Mutations in a nanobody designed against the RNA-binding protein KhpA

The starting design was a 123-residue nanobody (VHH) that could not be placed reliably on its target, the bacterial RNA-binding protein KhpA. All structures were generated by a model, and the effects on binding were predicted from those structures rather than measured.

Target sequence: MREFLEFVVRQLVDSPDEAIITEIPSGKTIIFRLQLRQSDIGRVIGRNGQTIQAIRALLSSSASRHGQRAALEIVE

Starting nanobody: QVQLVETGGGLVQPGGSLRLSCTASGFLLRYYGMNWVRQAPGKGLEWLSGIEAFNGNTYYVDSVKGRFTISRDNAKNTLYLQMNSLQPDDTAVYFCARSLDDYPGPLDGLDYWGQGTQVTVSS

Predicted structure:
């Protein structure tokens, strides 16, 4: 899950070296906190939120195969 | 940090109305499923209503459907619950809570909670 999120985020943003992913386990849930350069937030969100919703859907599907949940938090 | 603050609770007579507000800080409401949950005295948590991230689709338990309306104002980063036709068994502490993903609920998928606001329905 983390490697997938890193790969996708690095492809979407202009400043991949400023993209920080923090993984926070909480029981059966893994919370990914994504810190980005402010100008890159929109690139991960996408038009009408379509990009971030797709990322969340893929993280959720991957987590559920292992009896887990995944959450994605954008830090602004 | 992430914070949710509920307001608008109080004492109301049966049949009355209240509007609860929940102001978020540290995140944008439109990015997450958002929820209203209540806890009556001596009872467990009861999920009431939720709203999806972005598209704003709404969901309700049957016991409040038609009486309660969830909404949000993204410009004010505020979630609302309009409660009409209140009855004594609606007496509870009402919480605003954030989902871990785009969809509201379930209770074990809520990561940040407000402090709650008391609603009392009594003559």

Residues are numbered sequentially along each chain, not by an antibody scheme. Each variant was made from and compared with the parent sequence, meaning the best design up to that point.

The pair F54Y in CDR2 and R98K in CDR3 scored below the starting design. Both mutations were conservative, adding a hydroxyl to a ring and exchanging one positive group for another. Neither design had a dependable pose, so contacts could not explain the difference.

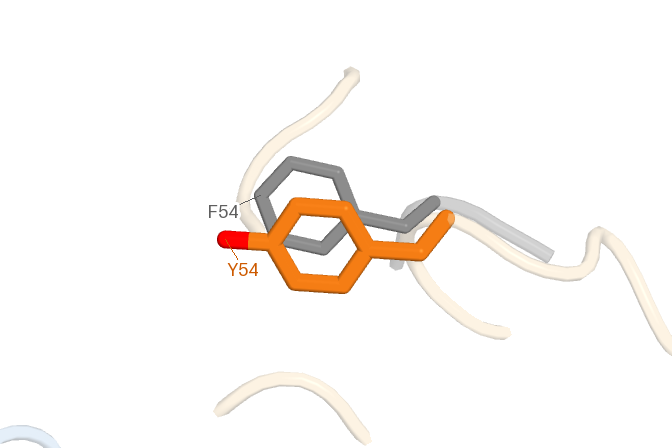
F54Y, with the old binder laid onto the new pose, the old side chain gray and the new one orange; target residues, blue in other close-ups, are too distant to be drawn. Throughout, dashed lines are the polar contacts of just the one model drawn; the text goes by what most predictions agree on, which may be fewer bonds.

With D102R, which reversed a charge in CDR3, predicted affinity fell. The nanobody's placement remained uncertain, and the loss could not be traced to a target residue.

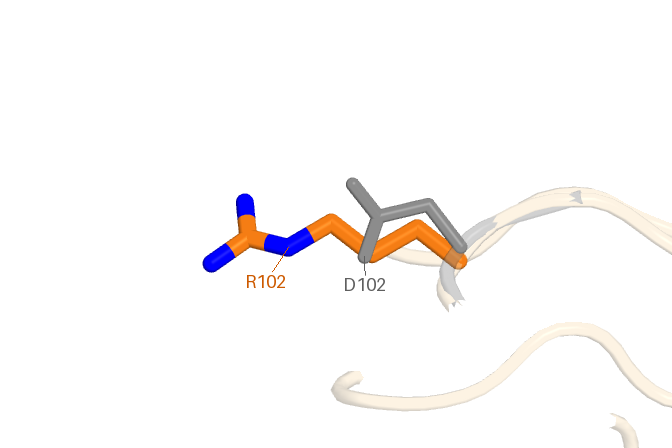
D102R, with the old binder laid onto the new pose and no target residue near enough to draw.

Combining Y32D in CDR1 with D102R was also expected to hurt. This variant replaced an aromatic ring with an acid alongside the charge reversal, and again gave no trustworthy pose to interpret.

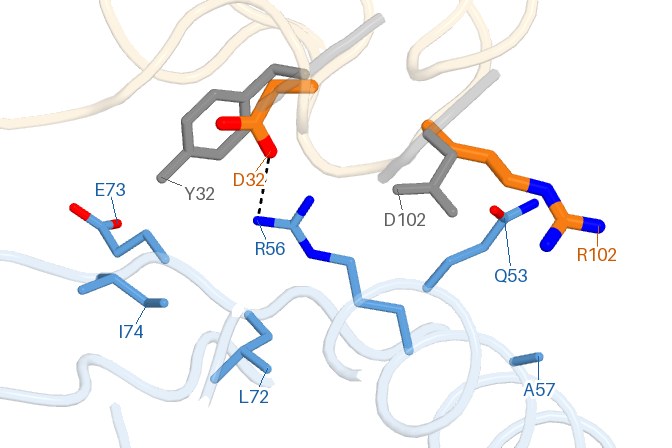
Y32D and D102R, shown with target Q53, R56, A57, L72, E73 and I74.

The CDR3 mutation D111L raised predicted affinity sharply. The nanobody now took a defined position, with its new leucine against I31 on a target strand. A hydrophobic side chain probably suited that isoleucine better than a carboxylate, and removing a negative charge near target E73 may also have helped. This variant became the parent sequence.

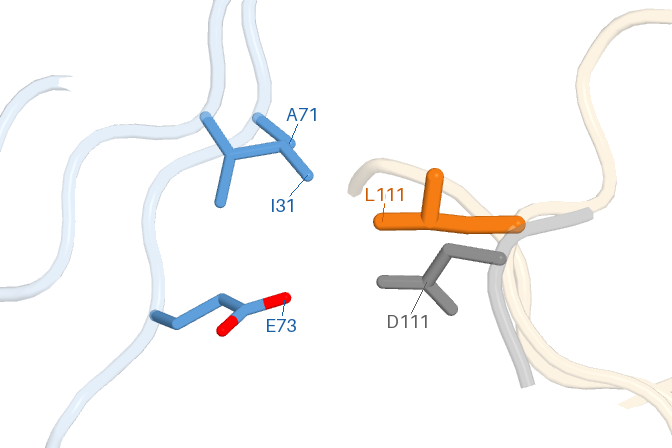
D111L beside target I31, A71 and E73.

L100I, also in CDR3, left predicted affinity essentially unchanged. The leucine had rested against target R69 and A71. Isoleucine kept those contacts and reached target T29 and A70, while binder Y112 lost its hydrogen bond to target R33. The gains and the loss may have offset each other, and L100 was retained.

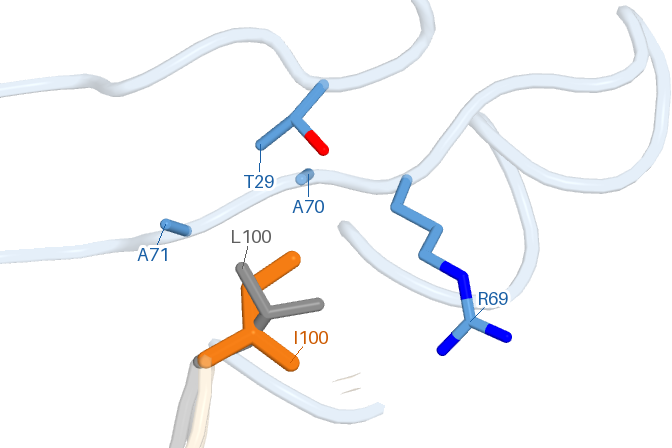
L100I among target T29, R69, A70 and A71.

Together, the CDR3 mutations D102E and Y112S scored far below the parent sequence. Like the aspartate before it, E102 touched target Q53 and formed a salt bridge with target R56. S112, however, made no lasting contact, whereas the tyrosine had hydrogen-bonded to target R33 and E73 and lain against the latter. Binder F54 also lost contact with target Q53, and binder L111 with target I31. The contacts suggested Y112S as the likelier cause, but neither mutation was tested alone.

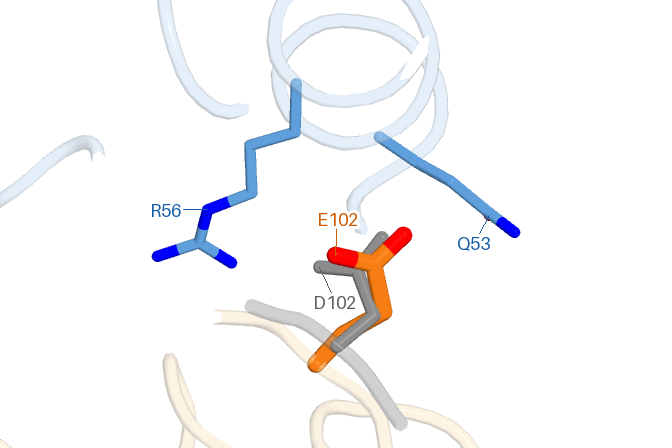
D102E with target Q53 and R56.

Predicted affinity fell with D108F in CDR3. The aspartate had held target R69 through a salt bridge and a backbone hydrogen bond. Phenylalanine had no charge to pair with the arginine and found no stable contact of its own, which probably accounted for the drop.

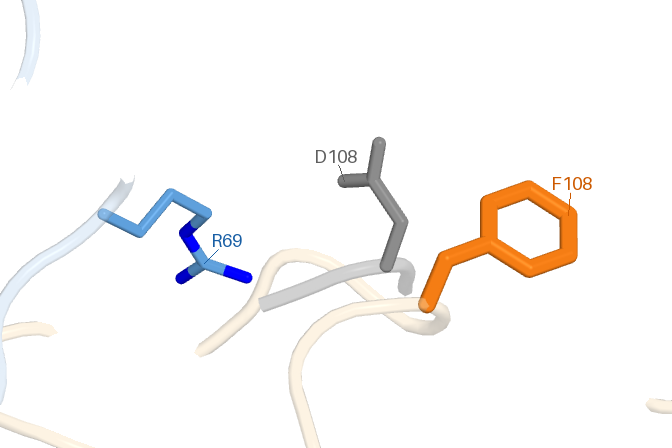
D108F and target R69.

F54W in CDR2 was expected to hurt considerably. The phenylalanine had nestled against target I45, N48, G49, I52 and Q53, a patch of helix and loop residues. Tryptophan kept these contacts except for Q53, and binder Y31 gained a hydrogen bond to target E76. The larger ring may have fitted the patch poorly, although such modest contact changes did not explain the size of the loss.

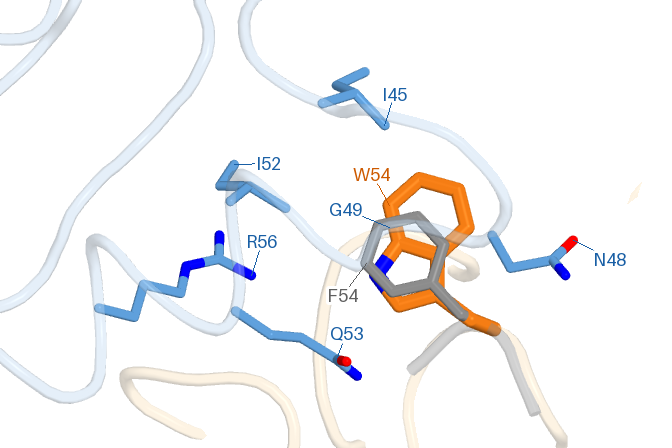
F54W with target I45, N48, G49, I52, Q53 and R56.

The CDR3 variant Y112N scored below the parent sequence. Asparagine can form hydrogen bonds, but it kept none of the tyrosine's contacts with target R33 and E73. Like serine, it was probably too short to reach them.

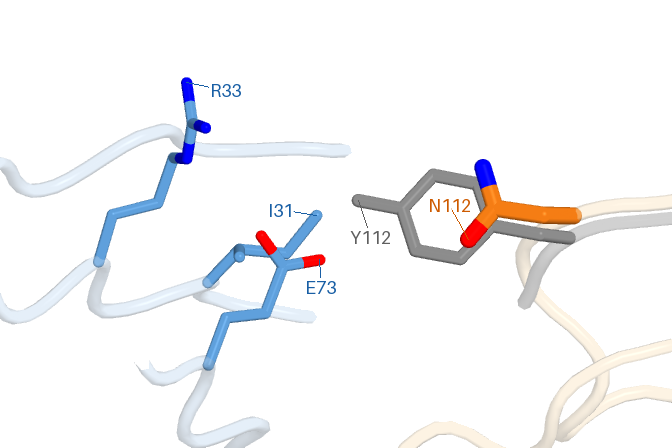
Y112N, shown with target I31, R33 and E73.

Y112F removed only the hydroxyl from that tyrosine, and predicted affinity fell steeply. The hydrogen bonds to target R33 and E73 disappeared, and the ring merely grazed E73. Binder Y32, R98 and L100 also lost their packing against target R56, E73 and R69, respectively. Taken with the serine and asparagine variants, this suggested that the position needed both the reach of the ring and its polar tip.

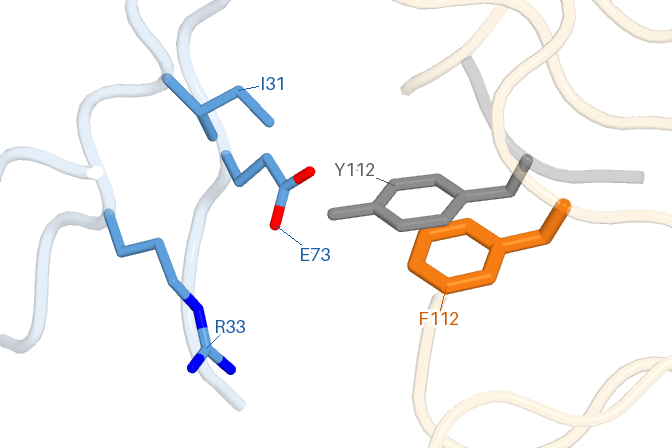
Y112F, shown with target I31, R33 and E73.

L100D in CDR3 scored far below the parent sequence. The aspartate still touched target A71 but lost the leucine's contact with target R69. Binder D108 also let go of R69, and binder D102 lost its salt bridge with target R56. Since isoleucine had been tolerated, a hydrophobic residue here probably helped to seat the loop so that its acids could reach the target's arginines.

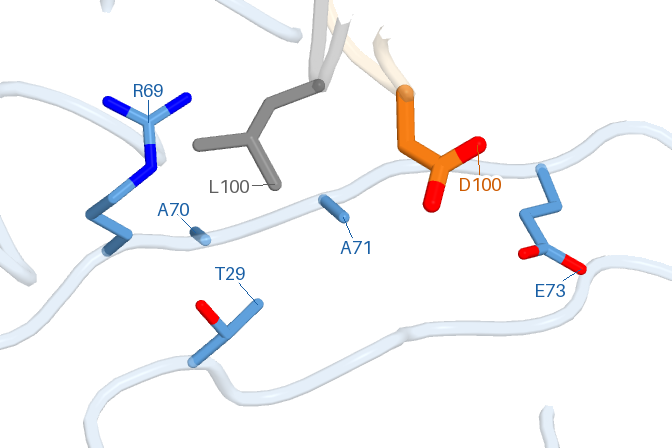
L100D among target T29, R69, A70, A71 and E73.

The CDR3 mutation D108Y was expected to hurt. As with phenylalanine, the salt bridge and backbone hydrogen bond to target R69 vanished, and no persistent contact replaced them. A hydroxyl on the ring apparently could not stand in for the negative charge.

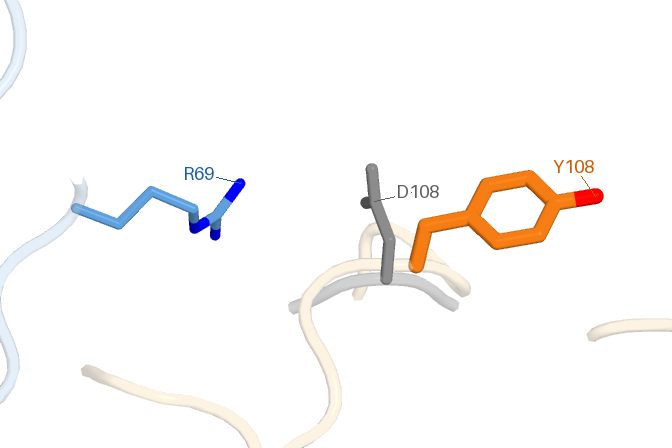
D108Y and target R69.

With Y31K in CDR1, predicted affinity fell markedly. The tyrosine had lain against target I45 and made a backbone hydrogen bond to target R56, but the lysine variant could no longer be placed with confidence. Because lysine retains the same backbone groups, the ring's packing may have been what held this part of CDR1 in position.

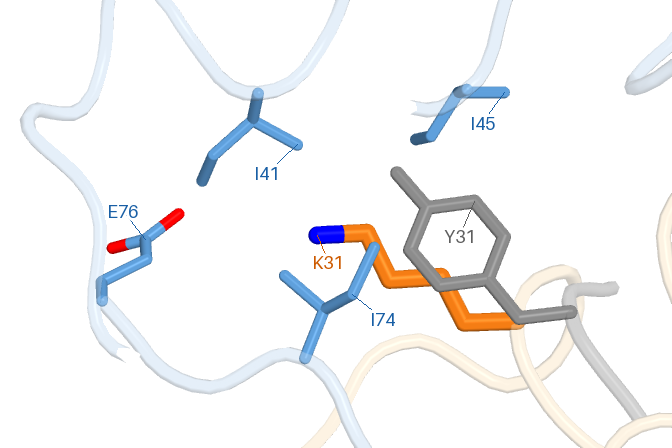
Y31K with target I41, I45, I74 and E76.

G26Y in CDR1 and P106D in CDR3 together scored above the parent sequence. Position 26 made no consistent target contact as either glycine or tyrosine. P106 had made none either, but D106 formed a salt bridge with target R69, while binder D108 gave up its salt bridge and backbone hydrogen bond to that arginine. Position 106 may have presented the acid more favorably, although the effects of the two mutations were not separated. Both were carried forward alongside D111L.

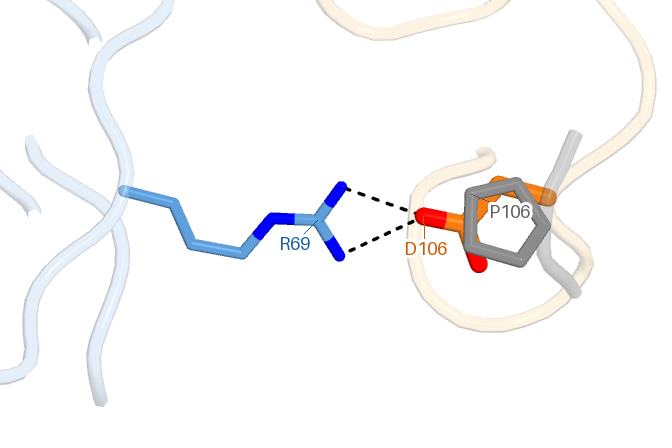
P106D and target R69.

Predicted affinity rose with L28T in CDR1. The leucine had simply leaned on target E76, whereas threonine hydrogen-bonded to it through both backbone and side chain. A small hydrogen-bond donor probably suited the glutamate well enough to outweigh the lost contact between binder Y31 and target I74. L28T joined the parent sequence.

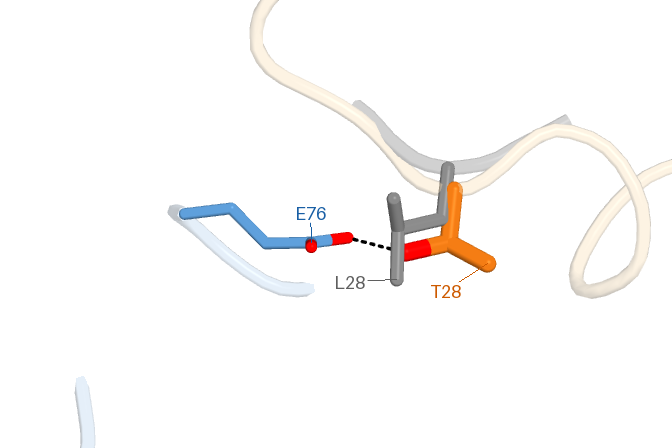
L28T and target E76.

L111D, which restored the original CDR3 aspartate, scored below the parent sequence. The leucine's contact with target I31 was lost with nothing in its place. Binder Y32 also stopped packing against target R56 and E73, and binder Y112 lost its hydrogen bond to target R33. This agreed with the earlier D111L result and suggested that the leucine steadied other parts of the interface, so L111 stayed.

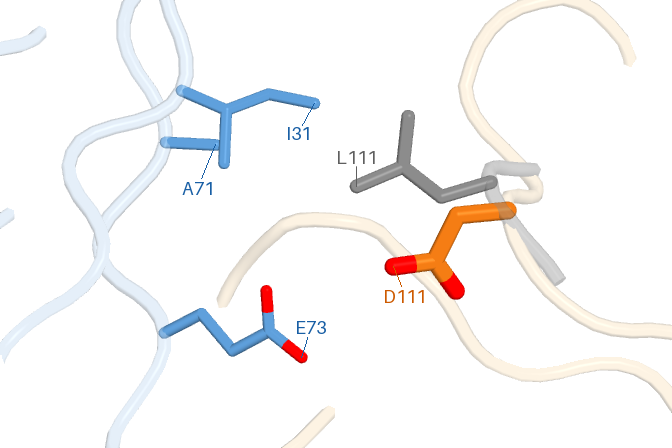
L111D beside target I31, A71 and E73.

The best design overall carried G26Y, L28T, P106D and D111L. It scored far above the starting design, and its interface was predicted with confidence.

Final nanobody: QVQLVETGGGLVQPGGSLRLSCTASYFTLRYYGMNWVRQAPGKGLEWLSGIEAFNGNTYYVDSVKGRFTISRDNAKNTLYLQMNSLQPDDTAVYFCARSLDDYPGDLDGLLYWGQGTQVTVSS

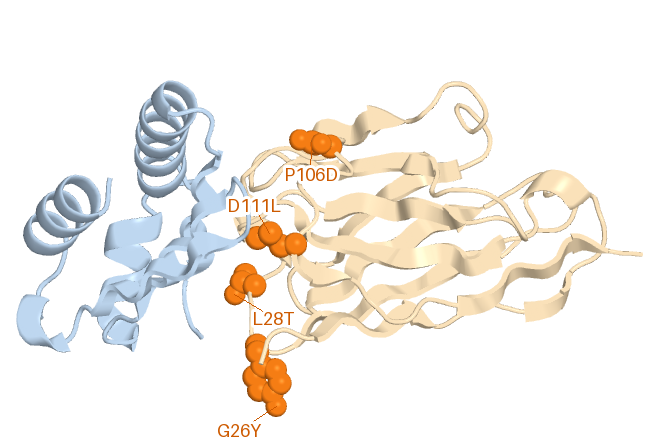
The whole final complex, with the target pale blue, the binder pale orange and the side chains that differ from the start as orange spheres.

For this target, the predictions favored hydrophobic contacts combined with matched polar partners. On the target's strands, they favored binder leucine at 111 against I31, and leucine or isoleucine at 100 against R69 and A71. On the helical side, they favored binder Y31 and F54 around target I45. The target's arginines were met by acids, with binder D102 at R56 and an aspartate at R69, supplied first by position 108 and finally by 106. Binder Y112 hydrogen-bonded to target R33 and E73, and the small polar T28 to target E76. Binder R98 formed a salt bridge with target E73, and binder Y32 hydrogen-bonded to the backbone of target I74, although neither was mutated alone. The changes to avoid in the binder, according to the predictions, were aspartate at 100 or 111, lysine at 31, the bulkier tryptophan at 54, an aromatic ring in place of the acid paired with target R69, and any loss of length or of the hydroxyl at 112.